# Nanobody variants against a cyanobacterial Hfq-related protein

A glutamine, set in a loop just beyond a helix, lay at the centre of the site addressed by this nanobody. It belonged to the target, an Hfq-related domain-containing protein from Cyanobacteriota. The structures and effects described here were computed with a structural model and remain plausible but unverified predictions.

Target sequence: MATEFDTGLPSTRQLQMLIRDQQTLEIKLLTGDVFSGVIVWQDAQAICLSVDGQTVLTMRAALAYIKITG

Starting nanobody: EVQVVESGGGLVQPGGSLRLSCAASGFTFTFSRSSVGWYRQAPGNQHERVAIITPSGGTNYPDSVKGRFTISRDNAKNTGYLQMNSLKSEDTAVYYCATRSRVSPDTLKTYWGQGTQVTVSS

In silico complex, binder last:
Amino acid sequence: MATEFDTGLPSTRQLQMLIRDQQTLEIKLLTGDVFSGVIVWQDAQAICLSVDGQTVLTMRAALAYIKITG
Amino acid sequence: EVQVVESGGGLVQPGGSLRLSCAASGFTFTFSRSSVGWYRQAPGNQHERVAIITPSGGTNYPDSVKGRFTISRDNAKNTGYLQMNSLKSEDTAVYYCATRSRVSPDTLKTYWGQGTQVTVSS
């Protein structure tokens, strides 16, 4: 669905700040899976996490929520 | 290439204090944009993170050291610190400093020091 990456949105700006500060967060997928780690990068379709040193590439369309844990 | 060197370990009595230093160099980006963490490992145990400080200065500690250990950073000196107070025999371990540093727009890498021994014994 979404191919447009609007850097003006508040949600995009908040994710950019989380990336820069390397804040730990939980991401829940629509599958029910939960990952805890930091966001390394993002683009229009994906949010890439580091989870205990392992790369987890999550697709935005599959995300339920992001919880900022600190 | 980022390099990390710890110092300040030693032998101390229970209830005593030590301050560990973590000197870092070689960043692609600046030190101020890296996270600094302190980890420890006792024989037979896995590594335990005992403190982390983010670029903005946010800190986190496990319950085992909360209130006794304080992480800080001096970005002008590219150095992180761990102040350890009210030390217990259970704190005896090798302490490692690690920086989580951006090396490219799509990559974070963790750089580890060699470790410094802390022994708490009467």
């Amino acid at each position: 669905m979404a191919t447009e990456f609007d850097t003006g949105l508040p949600s995009t700006r908040q994710l950019q700040m989380l990336i820069r500060d390397q804040q730990t967060l939980e991401i829940k997928l629509l599958t029910g899976d939960v990952f805890s780690g930091v966001i390394v990068w993002q683009d229009a379709q994906a949010i890439c996490l580091s989870v205990d040193g392992q790369t987890v590439l999550t697709m935005r369309a599959a995300l339920a929520y992001i919880k900022i844990t600190g | 290439e980022v390099q990390v060197v710890e110092s300040g370990g030693g032998l101390v009595q229970p209830g005593g204090s030590l301050r560990l230093s973590c000197a870092a160099s070689g960043f692609t980006f600046t030190f101020s944009r890296s996270s600094v963490g302190w980890y420890r490992q006792a024989p037979g145990n896995q590594h335990e993170r005992v403190a982390i400080i983010t670029p903005s200065g946010g800190t986190n500690y496990p319950d085992s050291v909360k209130g006794r250990f304080t992480i800080s950073r001096d970005n002008a000196k590219n150095t992180g610190y761990l102040q350890m107070n009210s030390l217990k025999s259970e704190d005896t371990a090798v302490y490692y400093c690690a920086t989580r540093s951006r090396v490219s727009p799509d990559t974070l890498k963790t750089y580890w020091g060699q470790g410094t021994q802390v022994t708490v014994s009467s």

Numbering runs sequentially along each chain, without an antibody scheme. That glutamine, target Q22, initially hydrogen-bonded with the binder's R33 backbone and S35 in CDR1, and with R100 in CDR3. Binder T54, P55 and S56 in CDR2 gathered around target D21, while CDR3 reached the target's strand residues V38, V40 and W41.

## Step 1: L108→I

Relative to the starting design, L108→I weakened the predicted association. In CDR3, L108 had rested against target Q22 and V40, whereas the isoleucine variant could not be placed reliably. Branching nearer the backbone may have spoiled the fit, and leucine stayed.

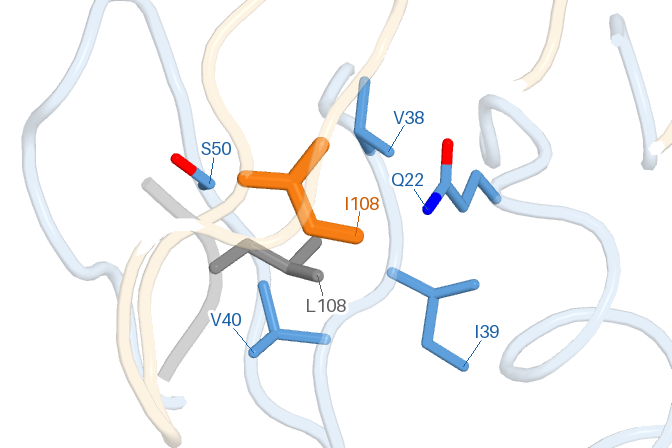
L108→I near target Q22, V38 and V40, with the old side chain gray, the new one orange and target residues blue. Only one of the repeated predictions is pictured each time, with dashes for its possible hydrogen bonds; a bond that most other predictions lack is treated as absent in the text.

## Step 2: T54→L

T54→L was a predicted loss for binding. The CDR2 threonine had hydrogen-bonded to target D21, and no dependable arrangement emerged with leucine. Lacking a hydroxyl, the larger side chain was probably a poor neighbour for an aspartate. T54 was retained.

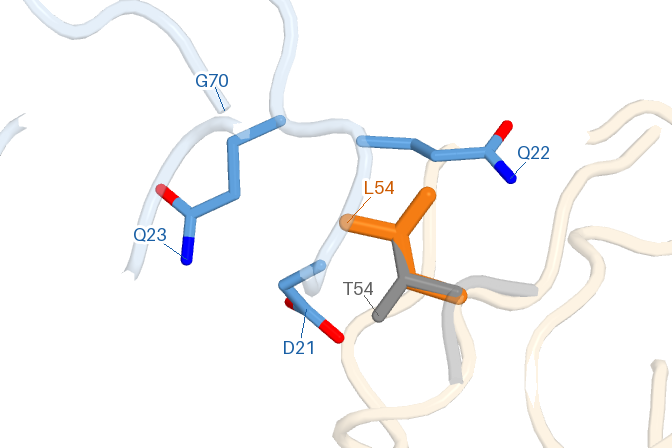
T54→L overlaid on the earlier pose, beside target D21 and Q22.

## Step 3: N60→Y

With N60→Y present, the binder's modelled hold tightened. N60 in CDR2 had made no consistent contact, but tyrosine hydrogen-bonded to target Q23 and lay against G70. Framework R49 also gained hydrogen bonds to target T24 and the G70 backbone, and binder T54 settled against D21, although L108 lost its packing with Q22. The longer side chain apparently widened the interface, and this variant became the running best.

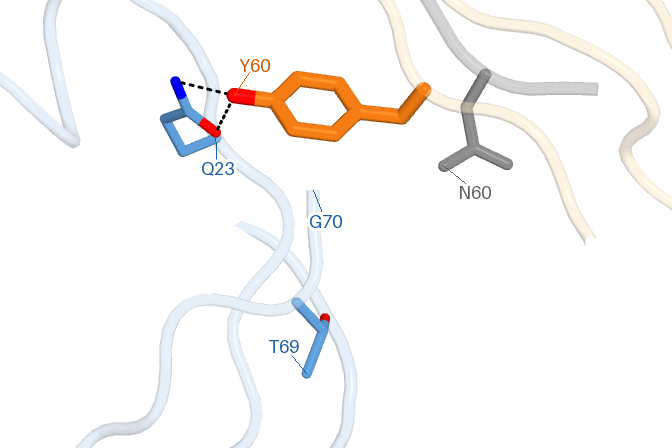
N60→Y with target Q23, T69 and G70.

## Step 4: R102→I and L108→F

For R102→I with L108→F, computed binding fell far below the running best. These CDR3 positions had shared target V40, R102 hydrogen-bonding to its backbone and L108 leaning against it. No credible complex remained to show which change mattered more, and both were dropped.

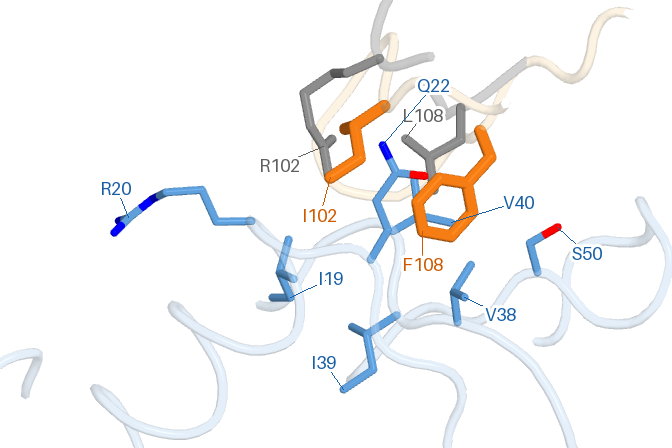
R102→I and L108→F overlaid on the earlier pose, near target Q22 and V40.

## Step 5: S56→R and Y60→F

The changes were S56→R and Y60→F, and the predicted hold was much looser. Both removed CDR2 hydroxyls, at positions that had hydrogen-bonded to target D21 and Q23 respectively. Either loss, or arginine's bulk, could explain why the binder's placement became uncertain. Neither change was kept.

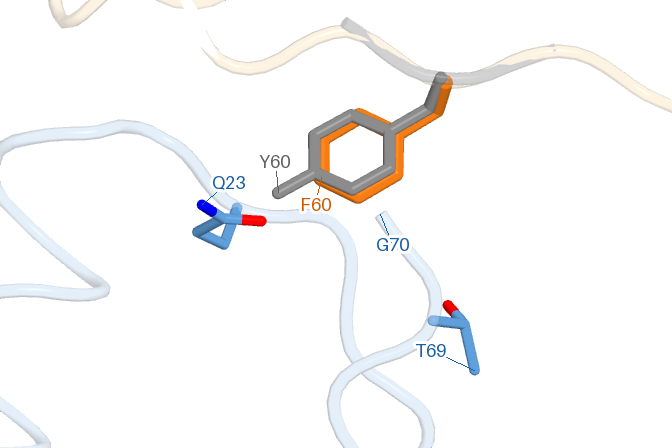
Y60→F overlaid on the earlier pose, beside target Q23 and G70.

## Step 6: R100→S and P105→L

Once R100→S and P105→L entered CDR3, the nanobody became a much weaker predicted binder, with no settled position. R100 had hydrogen-bonded to both the side chain and backbone of target Q22 and lain against Q22 and V38, while P105 only grazed V40 and W41. That made the arginine the likelier loss, although the discarded pair could not establish it.

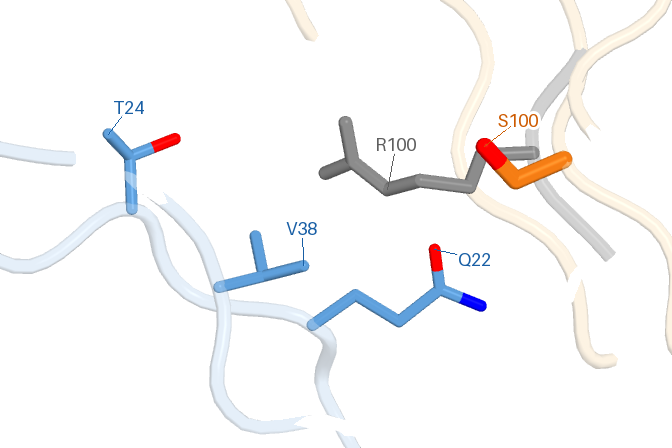
R100→S overlaid on the earlier pose, with target Q22 and V38.

## Step 7: P55→S and T107→S

Relative to the running best, P55→S with T107→S greatly weakened the computed association. P55 in CDR2 had pressed against target D21, whereas T107 in CDR3 scarcely reached V40. The variant gave no trustworthy geometry from which to separate their effects and was set aside.

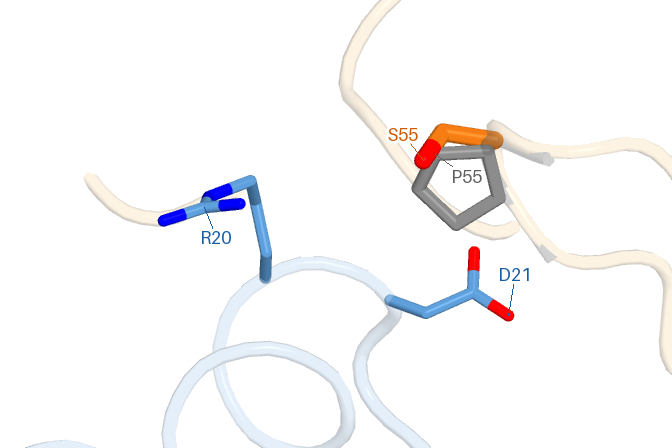
P55→S overlaid on the earlier pose, near target R20 and D21.

## Step 8: P55→S

P55→S alone was a large predicted loss for binding. The nanobody sat differently, with serine just brushing target T69 instead of packing against D21. This change therefore sufficed without T107→S, perhaps because the proline ring both supplied a contact surface and constrained CDR2. Proline stayed.

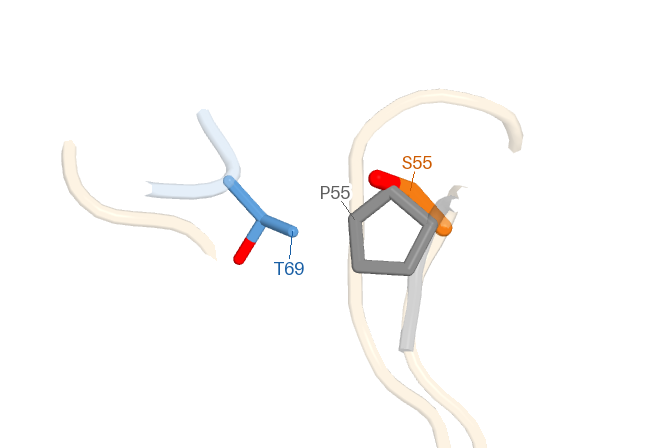
P55→S near target T69, with the old binder overlaid on the new pose.

## Step 9: R102→L

With R102→L in place, the expected hold loosened sharply, and the complex was poorly defined. Leucine's side chain could not replace arginine's hydrogen bond to the target V40 backbone. This strand seemed to call for a donor, consistent with step 4, and R102 remained.

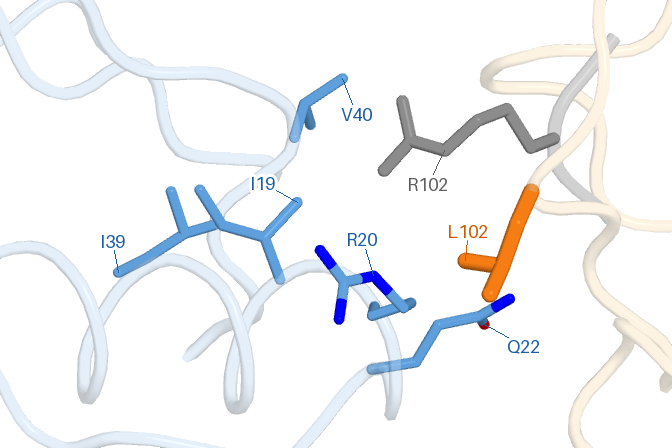
R102→L overlaid on the earlier pose, with target I19, R20 and V40.

## Step 10: P55→G

For P55→G, modelled binding showed a large loss against the running best, with no convincing placement. Glycine removed the ring that had met target D21 and allowed more backbone freedom. As with serine, lost packing or a looser loop could have been responsible, and the change was rejected.

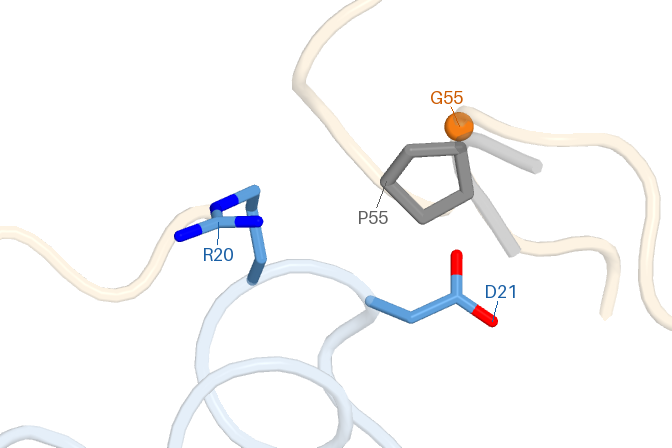
P55→G overlaid on the earlier pose, beside target R20 and D21.

## Step 11: R100→H

The change was R100→H, and the computed hold was far looser. Histidine can form hydrogen bonds, but it probably lacked the reach to reproduce arginine's contacts with target Q22 and V38. Its own contacts could not be assigned reliably, and arginine was kept.

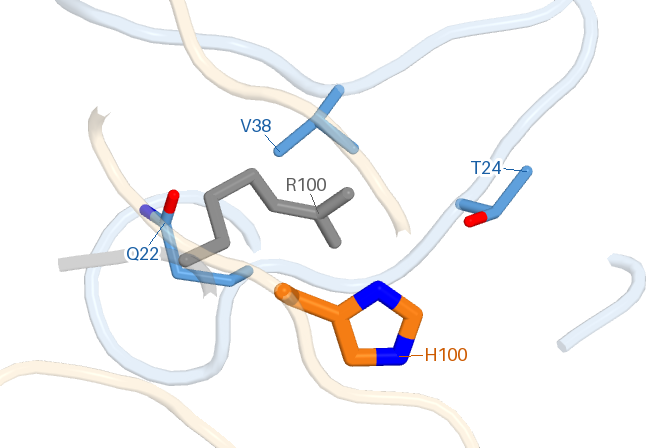
R100→H with target Q22, T24 and V38.

## Step 12: R100→F

Once R100→F was introduced, predicted binding became much weaker and the binder's orientation was unresolved. A phenyl ring might have suited target V38, but it offered no side-chain hydrogen bonds to Q22. The running best stood.

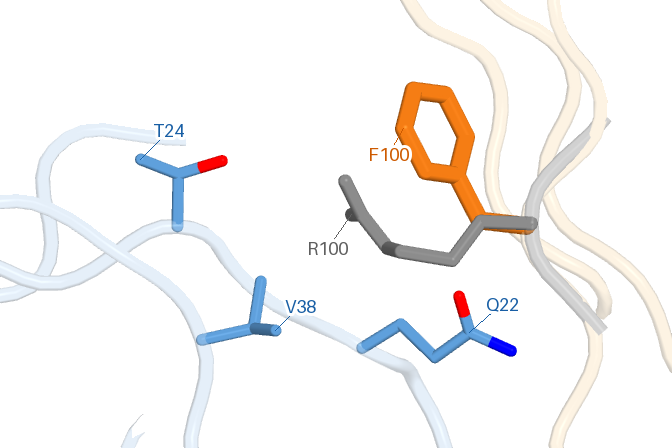
R100→F overlaid on the earlier pose, near target Q22 and V38.

## Step 13: R100→Y

Compared with the running best, R100→Y greatly weakened the modelled association and was also dropped. Adding a hydroxyl to the ring did not recover a well-defined complex. Together, these substitutions suggested that target Q22 favored arginine's flexible stem and guanidinium donors.

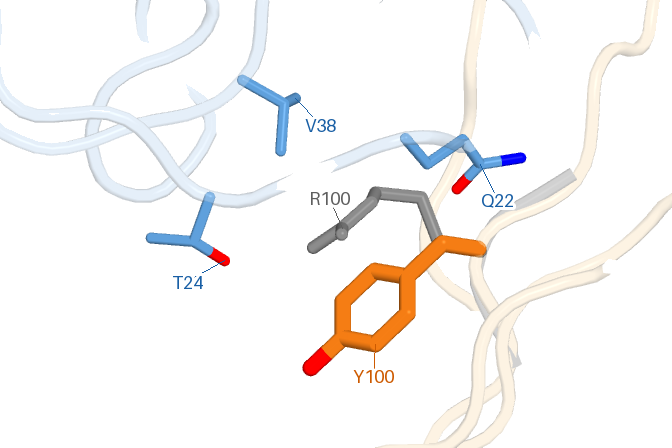
R100→Y overlaid on the earlier pose, beside target Q22 and V38.

## Step 14: T54→K and Y60→T

T54→K with Y60→T was a large computed loss for binding, leaving no reliable structure. Lysine may have been too long for T54's place against target D21, despite its complementary charge, and threonine too short to reach Q23 and G70 as Y60 had. Neither effect was isolated, and neither change survived.

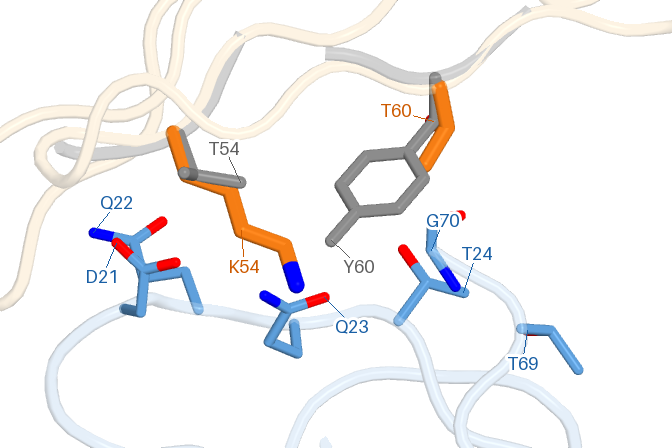
T54→K and Y60→T overlaid on the earlier pose, with target D21, Q23 and G70.

## Step 15: D106→Y

With D106→Y present, the predicted hold tightened. This CDR3 position lay against target W41 both before and after, so a new partner did not account for the gain. An aromatic ring plausibly complemented the indole better than a small, charged carboxylate did. Y106 joined Y60 in the running best.

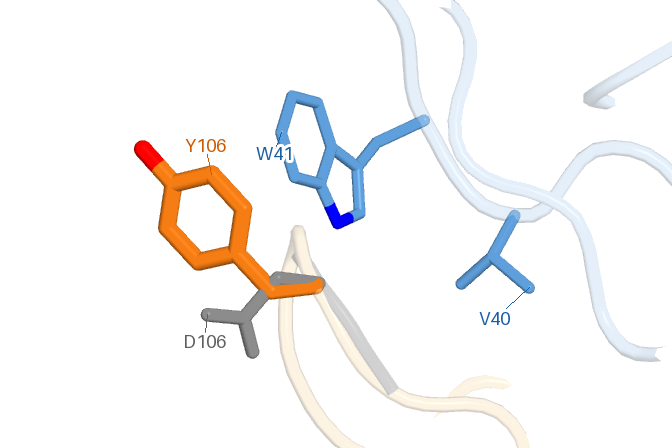
D106→Y with target V40 and W41.

## Step 16: S56→K and R100→Q

For S56→K with R100→Q, predicted binding fell far short of the running best. K56 packed and formed a salt bridge with target D21, but gave up serine's hydrogen bonds and approached the like-charged target R20. Q100 hydrogen-bonded to target S50 in place of the contacts with Q22 and V38.

Elsewhere, binder Y39 engaged target D52 and the S35 backbone bonded to Q22, while binder T54 lost D21 and R49 lost G70. The new contacts apparently could not repay the disrupted ones, and both changes were discarded.

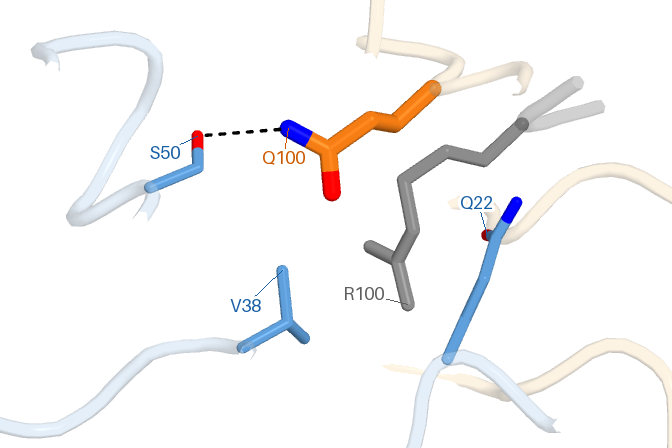
R100→Q with target Q22, V38 and S50.

## Step 17: S35→A and G58→N

The changes were S35→A and G58→N, and the modelled hold was tighter. In CDR1, alanine traded a hydrogen bond to target Q22 for packing against it. In CDR2, asparagine hydrogen-bonded to target D21, where glycine had had no regular partner. The binder's R33 backbone bond and L108 packing with Q22 also reappeared. Both changes entered the running best, with their separate contributions unknown.

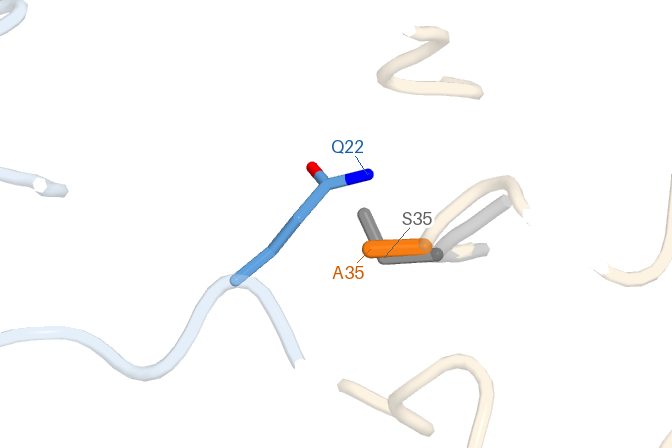
S35→A beside target Q22.

## Step 18: N58→M

Once N58→M was introduced, predicted binding was neither appreciably tighter nor weaker. Methionine lost the hydrogen bond to target D21 and only skimmed D21 and Q23, suggesting that this bond contributed little on balance. The running best kept N58.

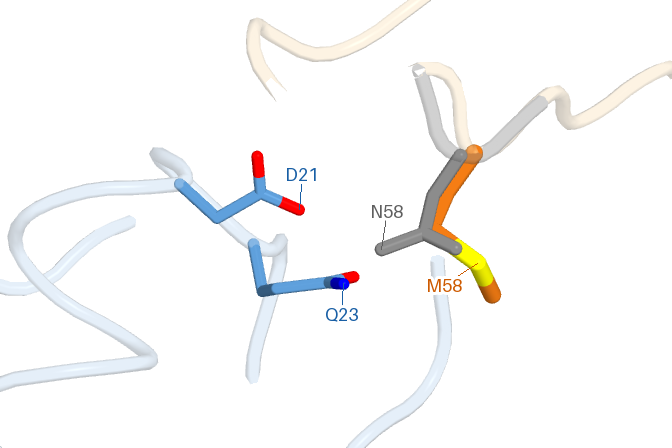
N58→M with target D21 and Q23.

## Step 19: S56→R and Y60→F

Relative to the updated running best, S56→R with Y60→F again greatly weakened the computed association. R56 kept its backbone bond to target D21 and lay against it, and F60 still met G70, but the side-chain hydrogen bonds to D21 and Q23 disappeared. Binder R49 lost its bond to target T24, and L108 shifted from Q22 to V38. Packing seemed a poor substitute for those polar contacts, and the pair was dropped.

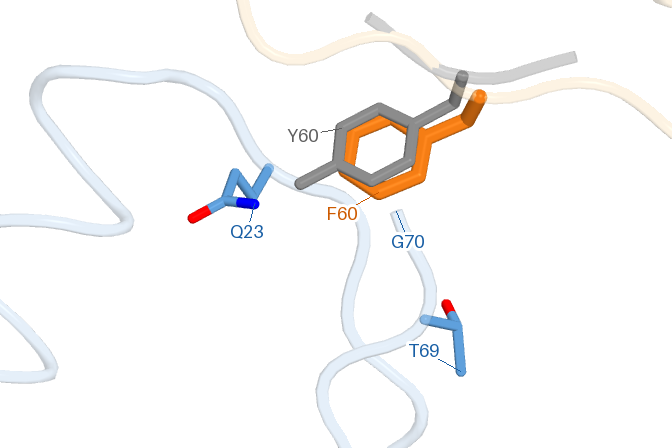
Y60→F with target Q23, T69 and G70.

## The design carrying S35→A, G58→N, N60→Y and D106→Y

The best design overall came from step 17. It ranked far above the start in predicted binding, although confidence in its modelled interface was moderate.

Final sequence: EVQVVESGGGLVQPGGSLRLSCAASGFTFTFSRSAVGWYRQAPGNQHERVAIITPSGNTYYPDSVKGRFTISRDNAKNTGYLQMNSLKSEDTAVYYCATRSRVSPYTLKTYWGQGTQVTVSS

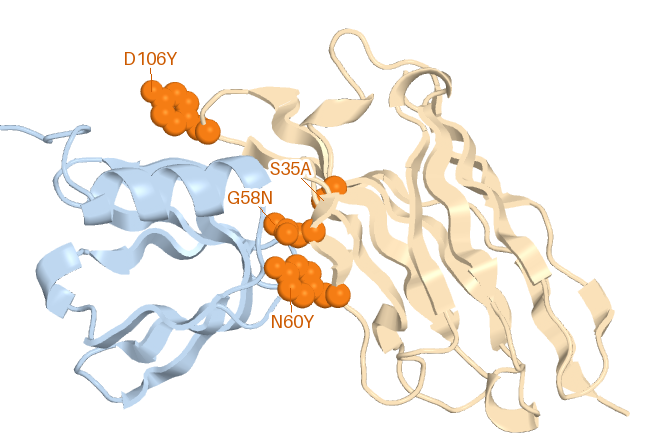
The whole final complex, with the target pale blue, the binder pale orange and side chains differing from the start as orange spheres.

## What this target wanted from a binder

The predictions favored a polar core around target D21 and Q22, with aromatic residues to either side. At Q22, they preferred the long, hydrogen-bonding R100, supported by the packing of L108. At D21, they preferred small hydroxyl-bearing T54 and S56 flanking a rigid P55, although S56 was only changed in pairs. The target's V40 backbone was best served by a donor, R102.

Tyrosine was favored at binder position 60, reaching target Q23 and G70, and at 106, against W41. Binder A35 and N58 were favored together, with position 58 also tolerating methionine. The predictions argued against rings at 100, aliphatic replacements at 54 or 102, isoleucine at 108 and greater flexibility at 55. Every pair that placed a long basic side chain at 54 or 56 also fared badly, even when a salt bridge to target D21 formed.